# Nanobody mutations against a leotiomyceta EthD domain-containing protein

A helical methionine stood out at the binding site on this target, an EthD domain-containing protein from leotiomyceta: the starting nanobody met it with both CDR1 and CDR3. All structures and effects described here came from computation, and none was measured in an assay.

Target sequence: MGKSQGLFSVTISAKRKPGMDEDAYHKYISETHAGHLKHLLVEKKIVDYTMDIENLFPNLPSINRSPYDAFVTIVFRNIEDYVSVKNDPHYMSVVNPDHGNFADGPSTMMSFGWFEKHVADGKLVEG

Starting nanobody: QVQLQESGGGLVQAGGSLRLSCAASGNFSRIVYMGWYRQAPGKERELVAGITNDGSTTYADSVKGRFTISRDNAKNTVYLQMNSLKPEDTAVYYCAVADRENLLGPFPKYYWGQGTQVTVSS

Numbering ran sequentially along each chain, without an antibody scheme. The methionine was target M92. Nearby, CDR2 rested on target P89 and the framework on target S93, while CDR3 spanned target helical residues from I79 to H99. Each mutant was made from, and compared with, the best design so far, called the working design.

## Y110Q

Y110 in CDR3 hydrogen-bonded to target N96 and the M92 backbone, and lay against N96 and P97. Glutamine was predicted to leave binding about the same and was not kept. It lost the M92 bond but still bonded to N96 and touched P97, suggesting that the ring was dispensable.

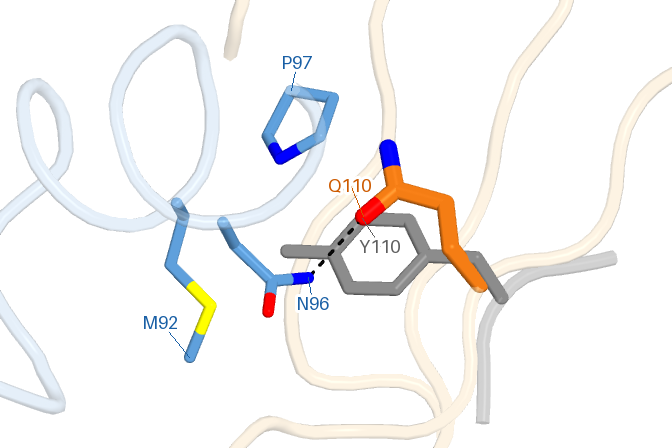
Y110Q beside target M92, N96 and P97, with the old side chain gray, the new one orange and target residues blue. In every panel, a dashed line is a polar contact in that particular model; the discussion ignores those that don't recur across predictions.

## L103H

CDR3's L103 rested on target V83. Histidine here was predicted to impair binding, so leucine stayed. H103 found no stable contact, probably because a polar ring was a poor partner for valine's methyl groups.

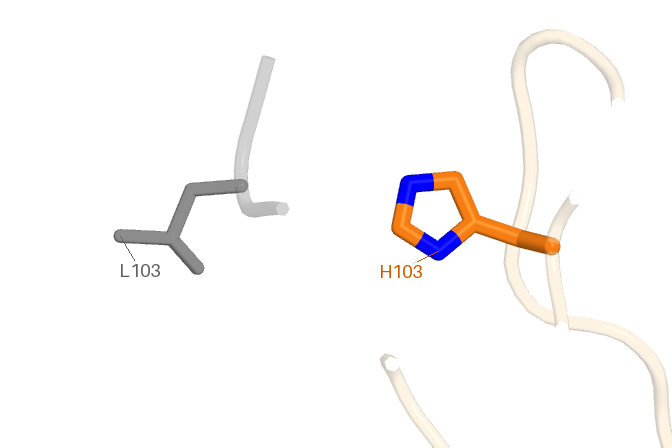
L103H, with the old binder laid onto the new pose and no target residue close enough to draw.

## Y33I and T52F

Y33 in CDR1 touched target M92 and S93, and T52 in CDR2 touched target P89. Together, these mutations were predicted to impair binding and were dropped. The pose shifted: I33 had no lasting contact, F52 lay on target V83, and the framework lost hold of target S93. Either the missing ring or the added bulk could have been responsible.

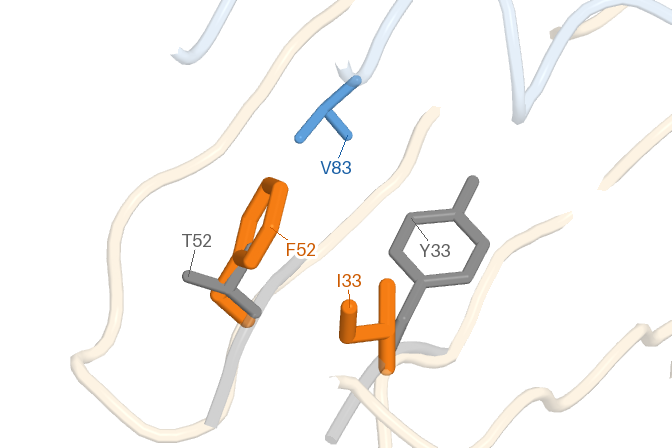
T52F and Y33I with target V83, the old binder laid onto the new pose.

## Y33W and G105L

This mutant enlarged both Y33, on target M92 and S93, and CDR3's G105, which grazed target K86 and M110. The pair was predicted to impair binding severely and was discarded. No reliable pose emerged. Crowding or a loss of glycine's backbone freedom was plausible, but neither mutation could be singled out.

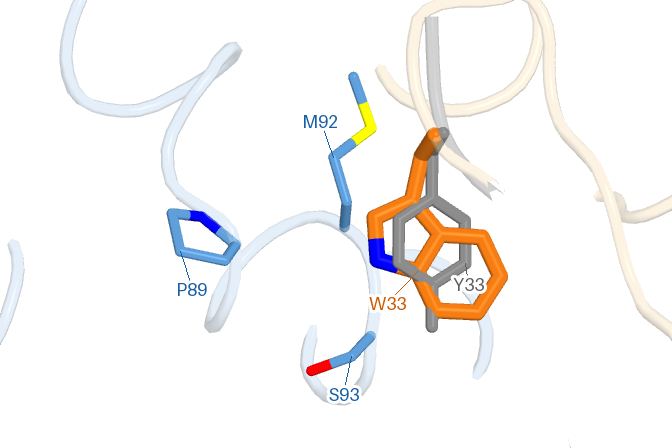
Y33W laid onto the earlier design's pose, with target P89, M92 and S93.

## T52V

Valine replaced the similarly shaped T52, which sat on target P89. The mutation was predicted to improve binding and entered the working design. V52 touched target M92 as well as P89, and a methyl in place of a hydroxyl may have suited these nonpolar neighbors.

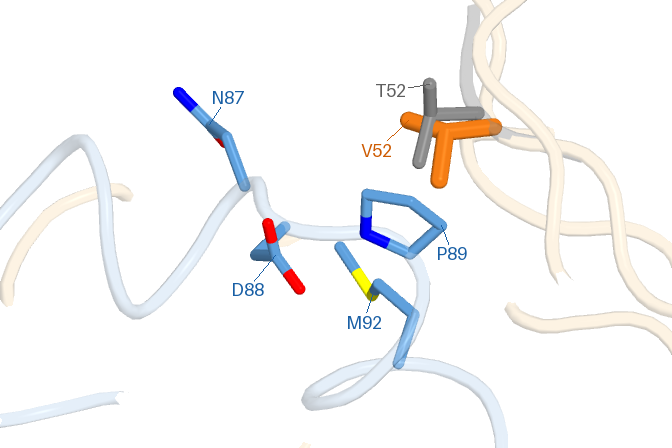
T52V among target N87, D88, P89 and M92.

## P108L

P108 in CDR3 lay against target N96. With leucine there, predicted binding hardly changed, and proline remained. L108 also reached target M92, but the added nonpolar contact brought no evident benefit.

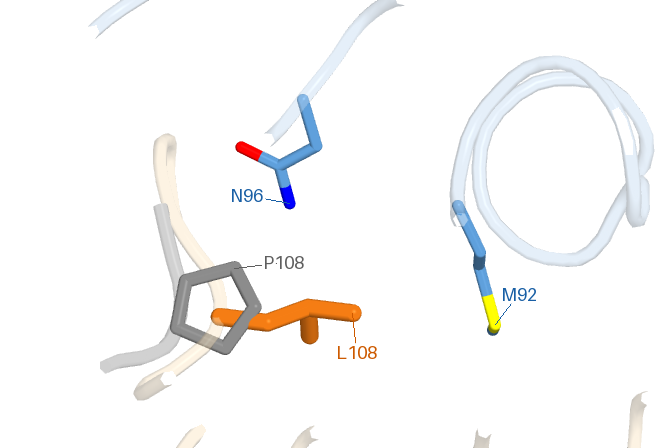
P108L with target M92 and N96.

## P108D

The same proline, still against target N96, became aspartate. This mutant was predicted to improve binding and became the working design. D108 hydrogen-bonded to N96, while binder R100 bonded to target N87 and the binder L103 backbone to target K86. Since leucine had made no difference, the gain probably involved aspartate's polarity rather than just the removal of proline.

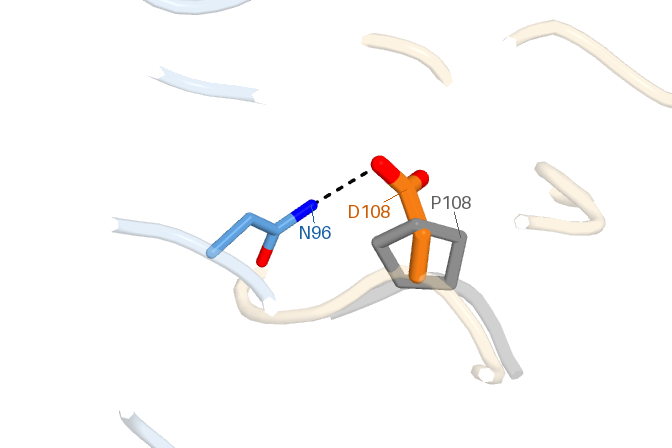
P108D next to target N96.

## R100W

R100 in CDR3 hydrogen-bonded to target N87 and the K86 backbone. Tryptophan was predicted to impair binding and was set aside. It held no stable contact, and the bond from the binder L103 backbone to target K86 disappeared. A rigid ring apparently could not replace arginine's flexible reach and hydrogen-bond donors.

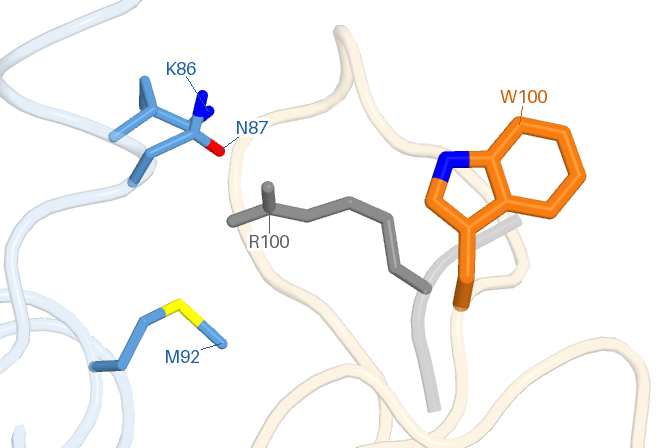
R100W near target K86, N87 and M92.

## L104D and Y110R

In CDR3, L104 lay on target Y82 and F112, while Y110 engaged target M92, N96 and P97. The double mutant was predicted to impair binding and went no further. D104 only brushed target M110 and F112, R110 lacked the N96 bond, and binder L103 left target V83 and K86. A charge facing an aromatic patch was a likely cost, though neither mutation was tested alone.

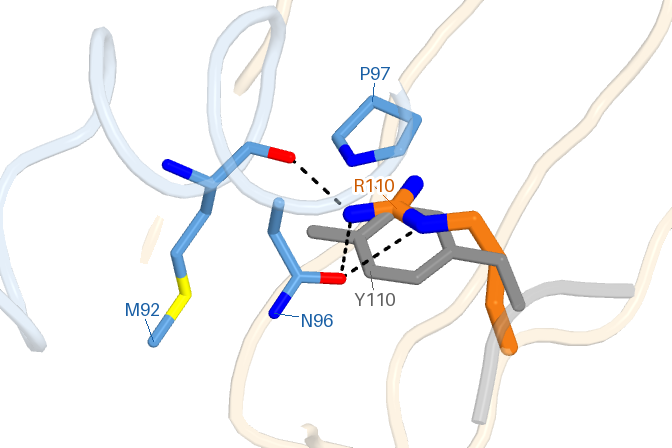
Y110R with target M92, N96 and P97.

## Y110F

This mutation removed the hydroxyl from Y110, the residue bonded to target N96 and the M92 backbone. No clear change in binding was predicted, and tyrosine stayed. F110 still lay against target N96 and P97 without either hydrogen bond, implying that those bonds added little.

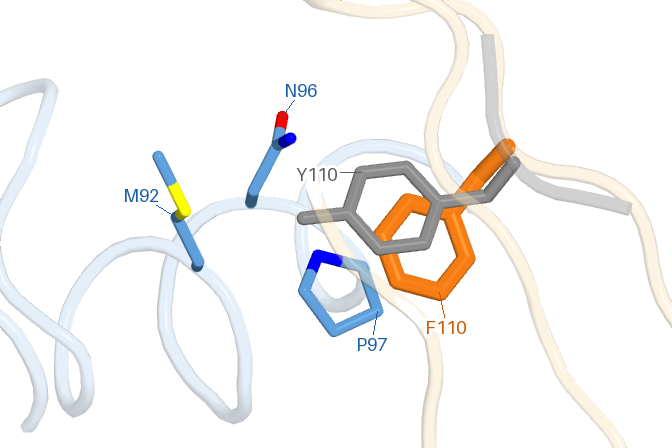
Y110F alongside target M92, N96 and P97.

## T58V and Y110Q

T58 in CDR2 touched target P89, and Y110 still met target M92, N96 and P97. The combination was predicted to improve binding, and both mutations joined the working design. V58 stayed on P89, and Q110 bonded to N96 and touched P97. Binder D108 now bonded to N96 through its backbone instead of its side chain, and framework W112 reached P97. Y110Q had been neutral in an earlier background, hinting at a role for the less polar V58, but the credit could not be divided.

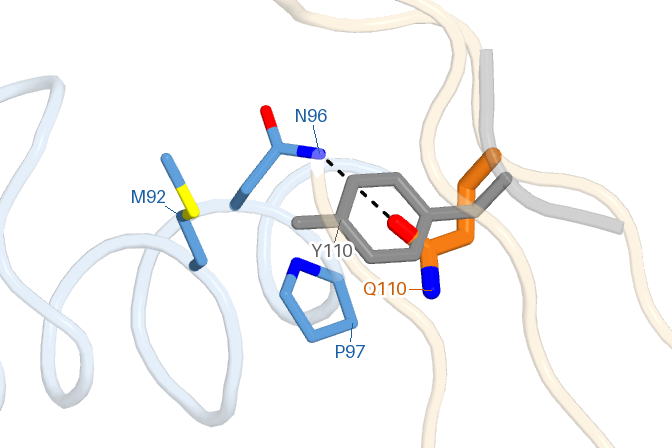
Y110Q, from the double mutant, with target M92, N96 and P97.

## R100G

R100 bonded to target N87 and the K86 backbone, and lay along K86 despite their shared positive charge. Glycine was predicted to impair binding sharply, so arginine remained. G100 made no lasting contact, binder L103 lost target V83, and binder L104 lost target F112. Arginine may therefore have helped to position the loop, which glycine could also have loosened.

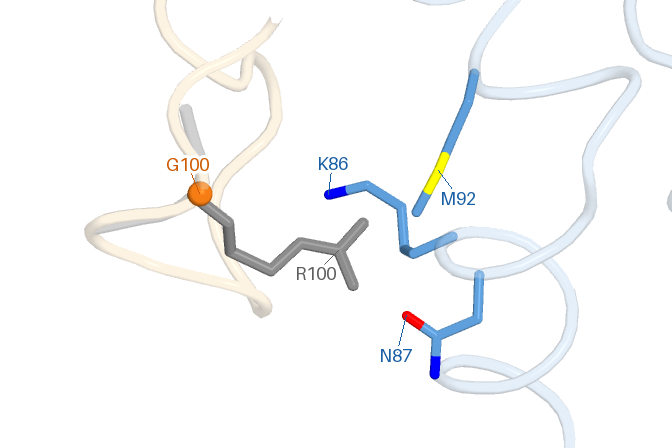
R100G near target K86, N87 and M92.

## R100K and P106I

R100 held target K86 and N87, while CDR3's P106 touched target T108 and M110 and bonded through its backbone to target Y91. These mutations were jointly predicted to impair binding and were not adopted. K100 scarcely reached its partners, although I106 spread onto target I12 and M109 and added a backbone bond to K86. Lost arginine bonds would fit the other position 100 mutants, but losing proline's rigidity could also have mattered.

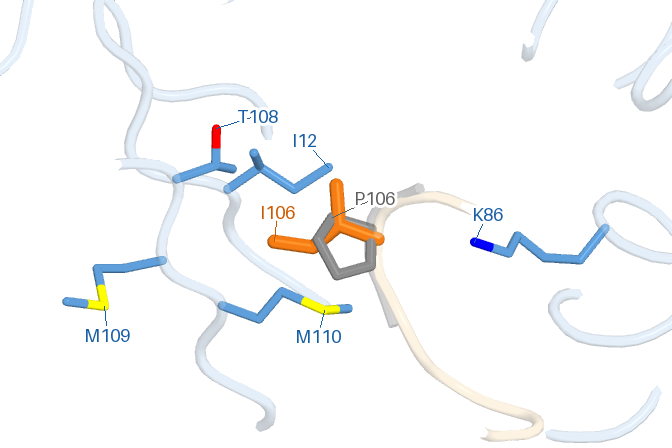
P106I among target I12, K86, T108, M109 and M110.

## S56H

S56 in CDR2 made only glancing contact with target P89. Histidine left predicted binding essentially unchanged and was not carried forward. Its ring settled on P89, but further coverage of that proline seemed to offer little.

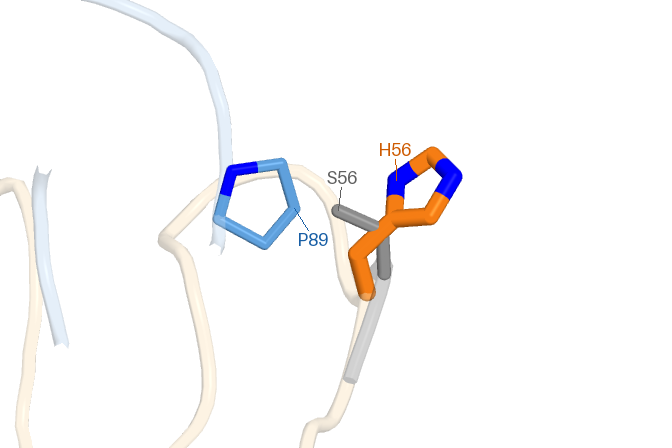
S56H beside target P89.

## V52T

This reversion restored threonine in place of V52, which touched target P89 and M92. Binding was predicted to be similar, and the working design kept valine. T52 now touched both residues too, so valine's earlier advantage may have depended on the surrounding sequence.

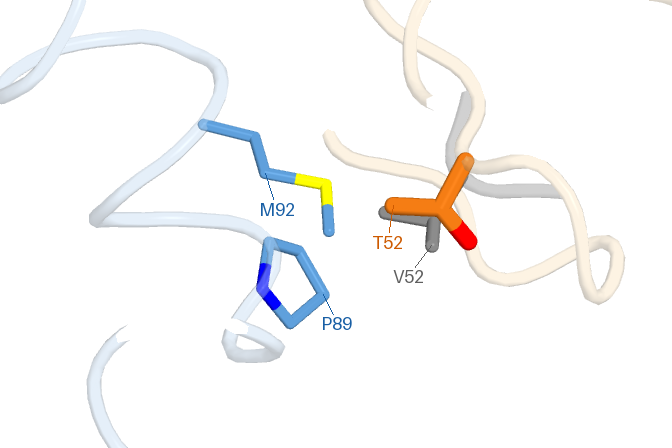
V52T with target P89 and M92.

## L104M

L104 sat against target I79, Y82 and F112. The methionine mutant was predicted to bind about as well, and leucine stayed. M104 kept the same partners, suggesting that this hydrophobic patch accepted more than one side-chain shape.

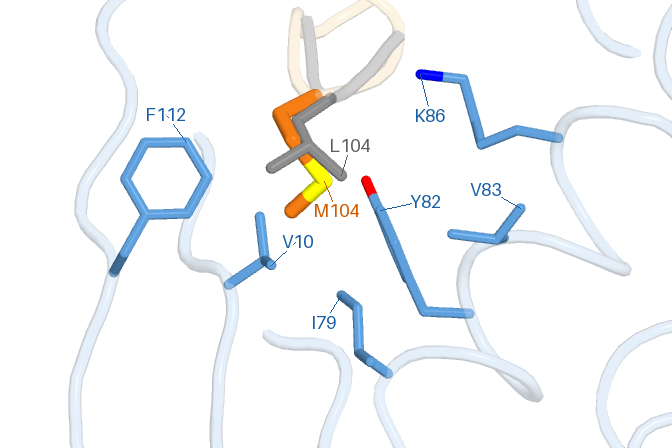
L104M among target V10, I79, Y82, V83, K86 and F112.

## R100D

Aspartate reversed the charge of R100, which bonded to target N87 and the backbone of the positively charged K86. It was predicted to impair binding and was left out. D100 made no persistent contact and binder L103 lost target V83, although binder D108 formed a salt bridge with K86. Arginine's reach and hydrogen bonds apparently outweighed any charge repulsion.

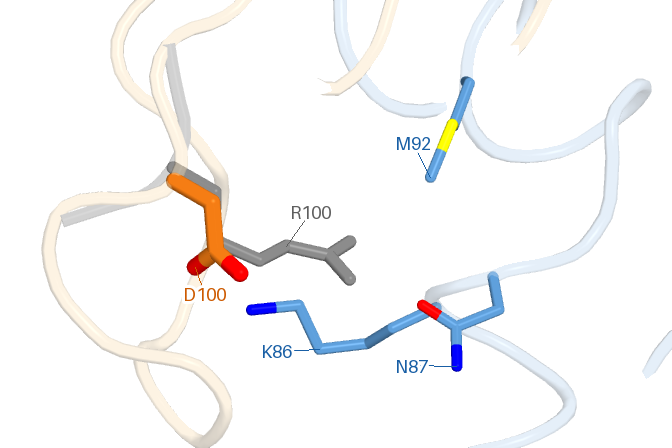
R100D near target K86, N87 and M92.

## The final design and the target's preferences

The best design carried T52V, T58V, P108D and Y110Q. It had a confidently modelled interface and was predicted to bind far better than the starting nanobody.

Final nanobody: QVQLQESGGGLVQAGGSLRLSCAASGNFSRIVYMGWYRQAPGKERELVAGIVNDGSTVYADSVKGRFTISRDNAKNTVYLQMNSLKPEDTAVYYCAVADRENLLGPFDKQYWGQGTQVTVSS

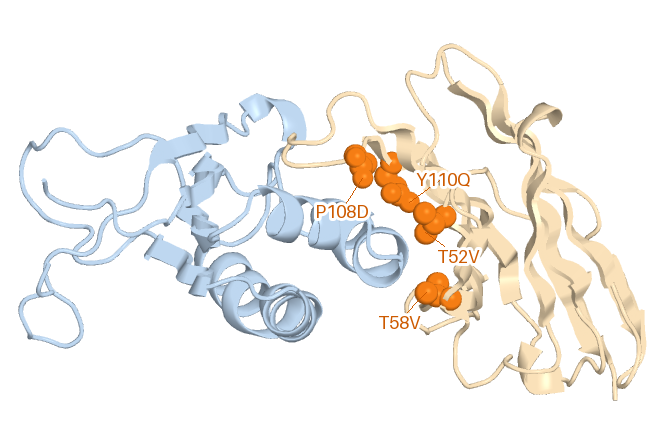
The final complex, with the target pale blue, the binder pale orange and side chains that differ from the start as orange spheres.

The predictions most clearly favored arginine at binder position 100, bonding to target N87 and the K86 backbone. They also favored nonpolar side chains further along CDR3: leucine at 103 against target V83, and leucine or methionine at 104 against target I79, Y82 and F112.

Around target P89 and M92, small branched residues suited binder positions 52 and 58, although valine's edge at 52 did not recur. Near target N96, aspartate was preferred to proline at binder position 108, while 110 accepted tyrosine, phenylalanine or glutamine, each touching target P97.

The predictions argued against tryptophan, glycine or aspartate at binder position 100 and histidine at 103. Replacing binder Y33, G105 or P106, or introducing F52, K100, D104 or R110, also looked risky, though that evidence came only from double mutants.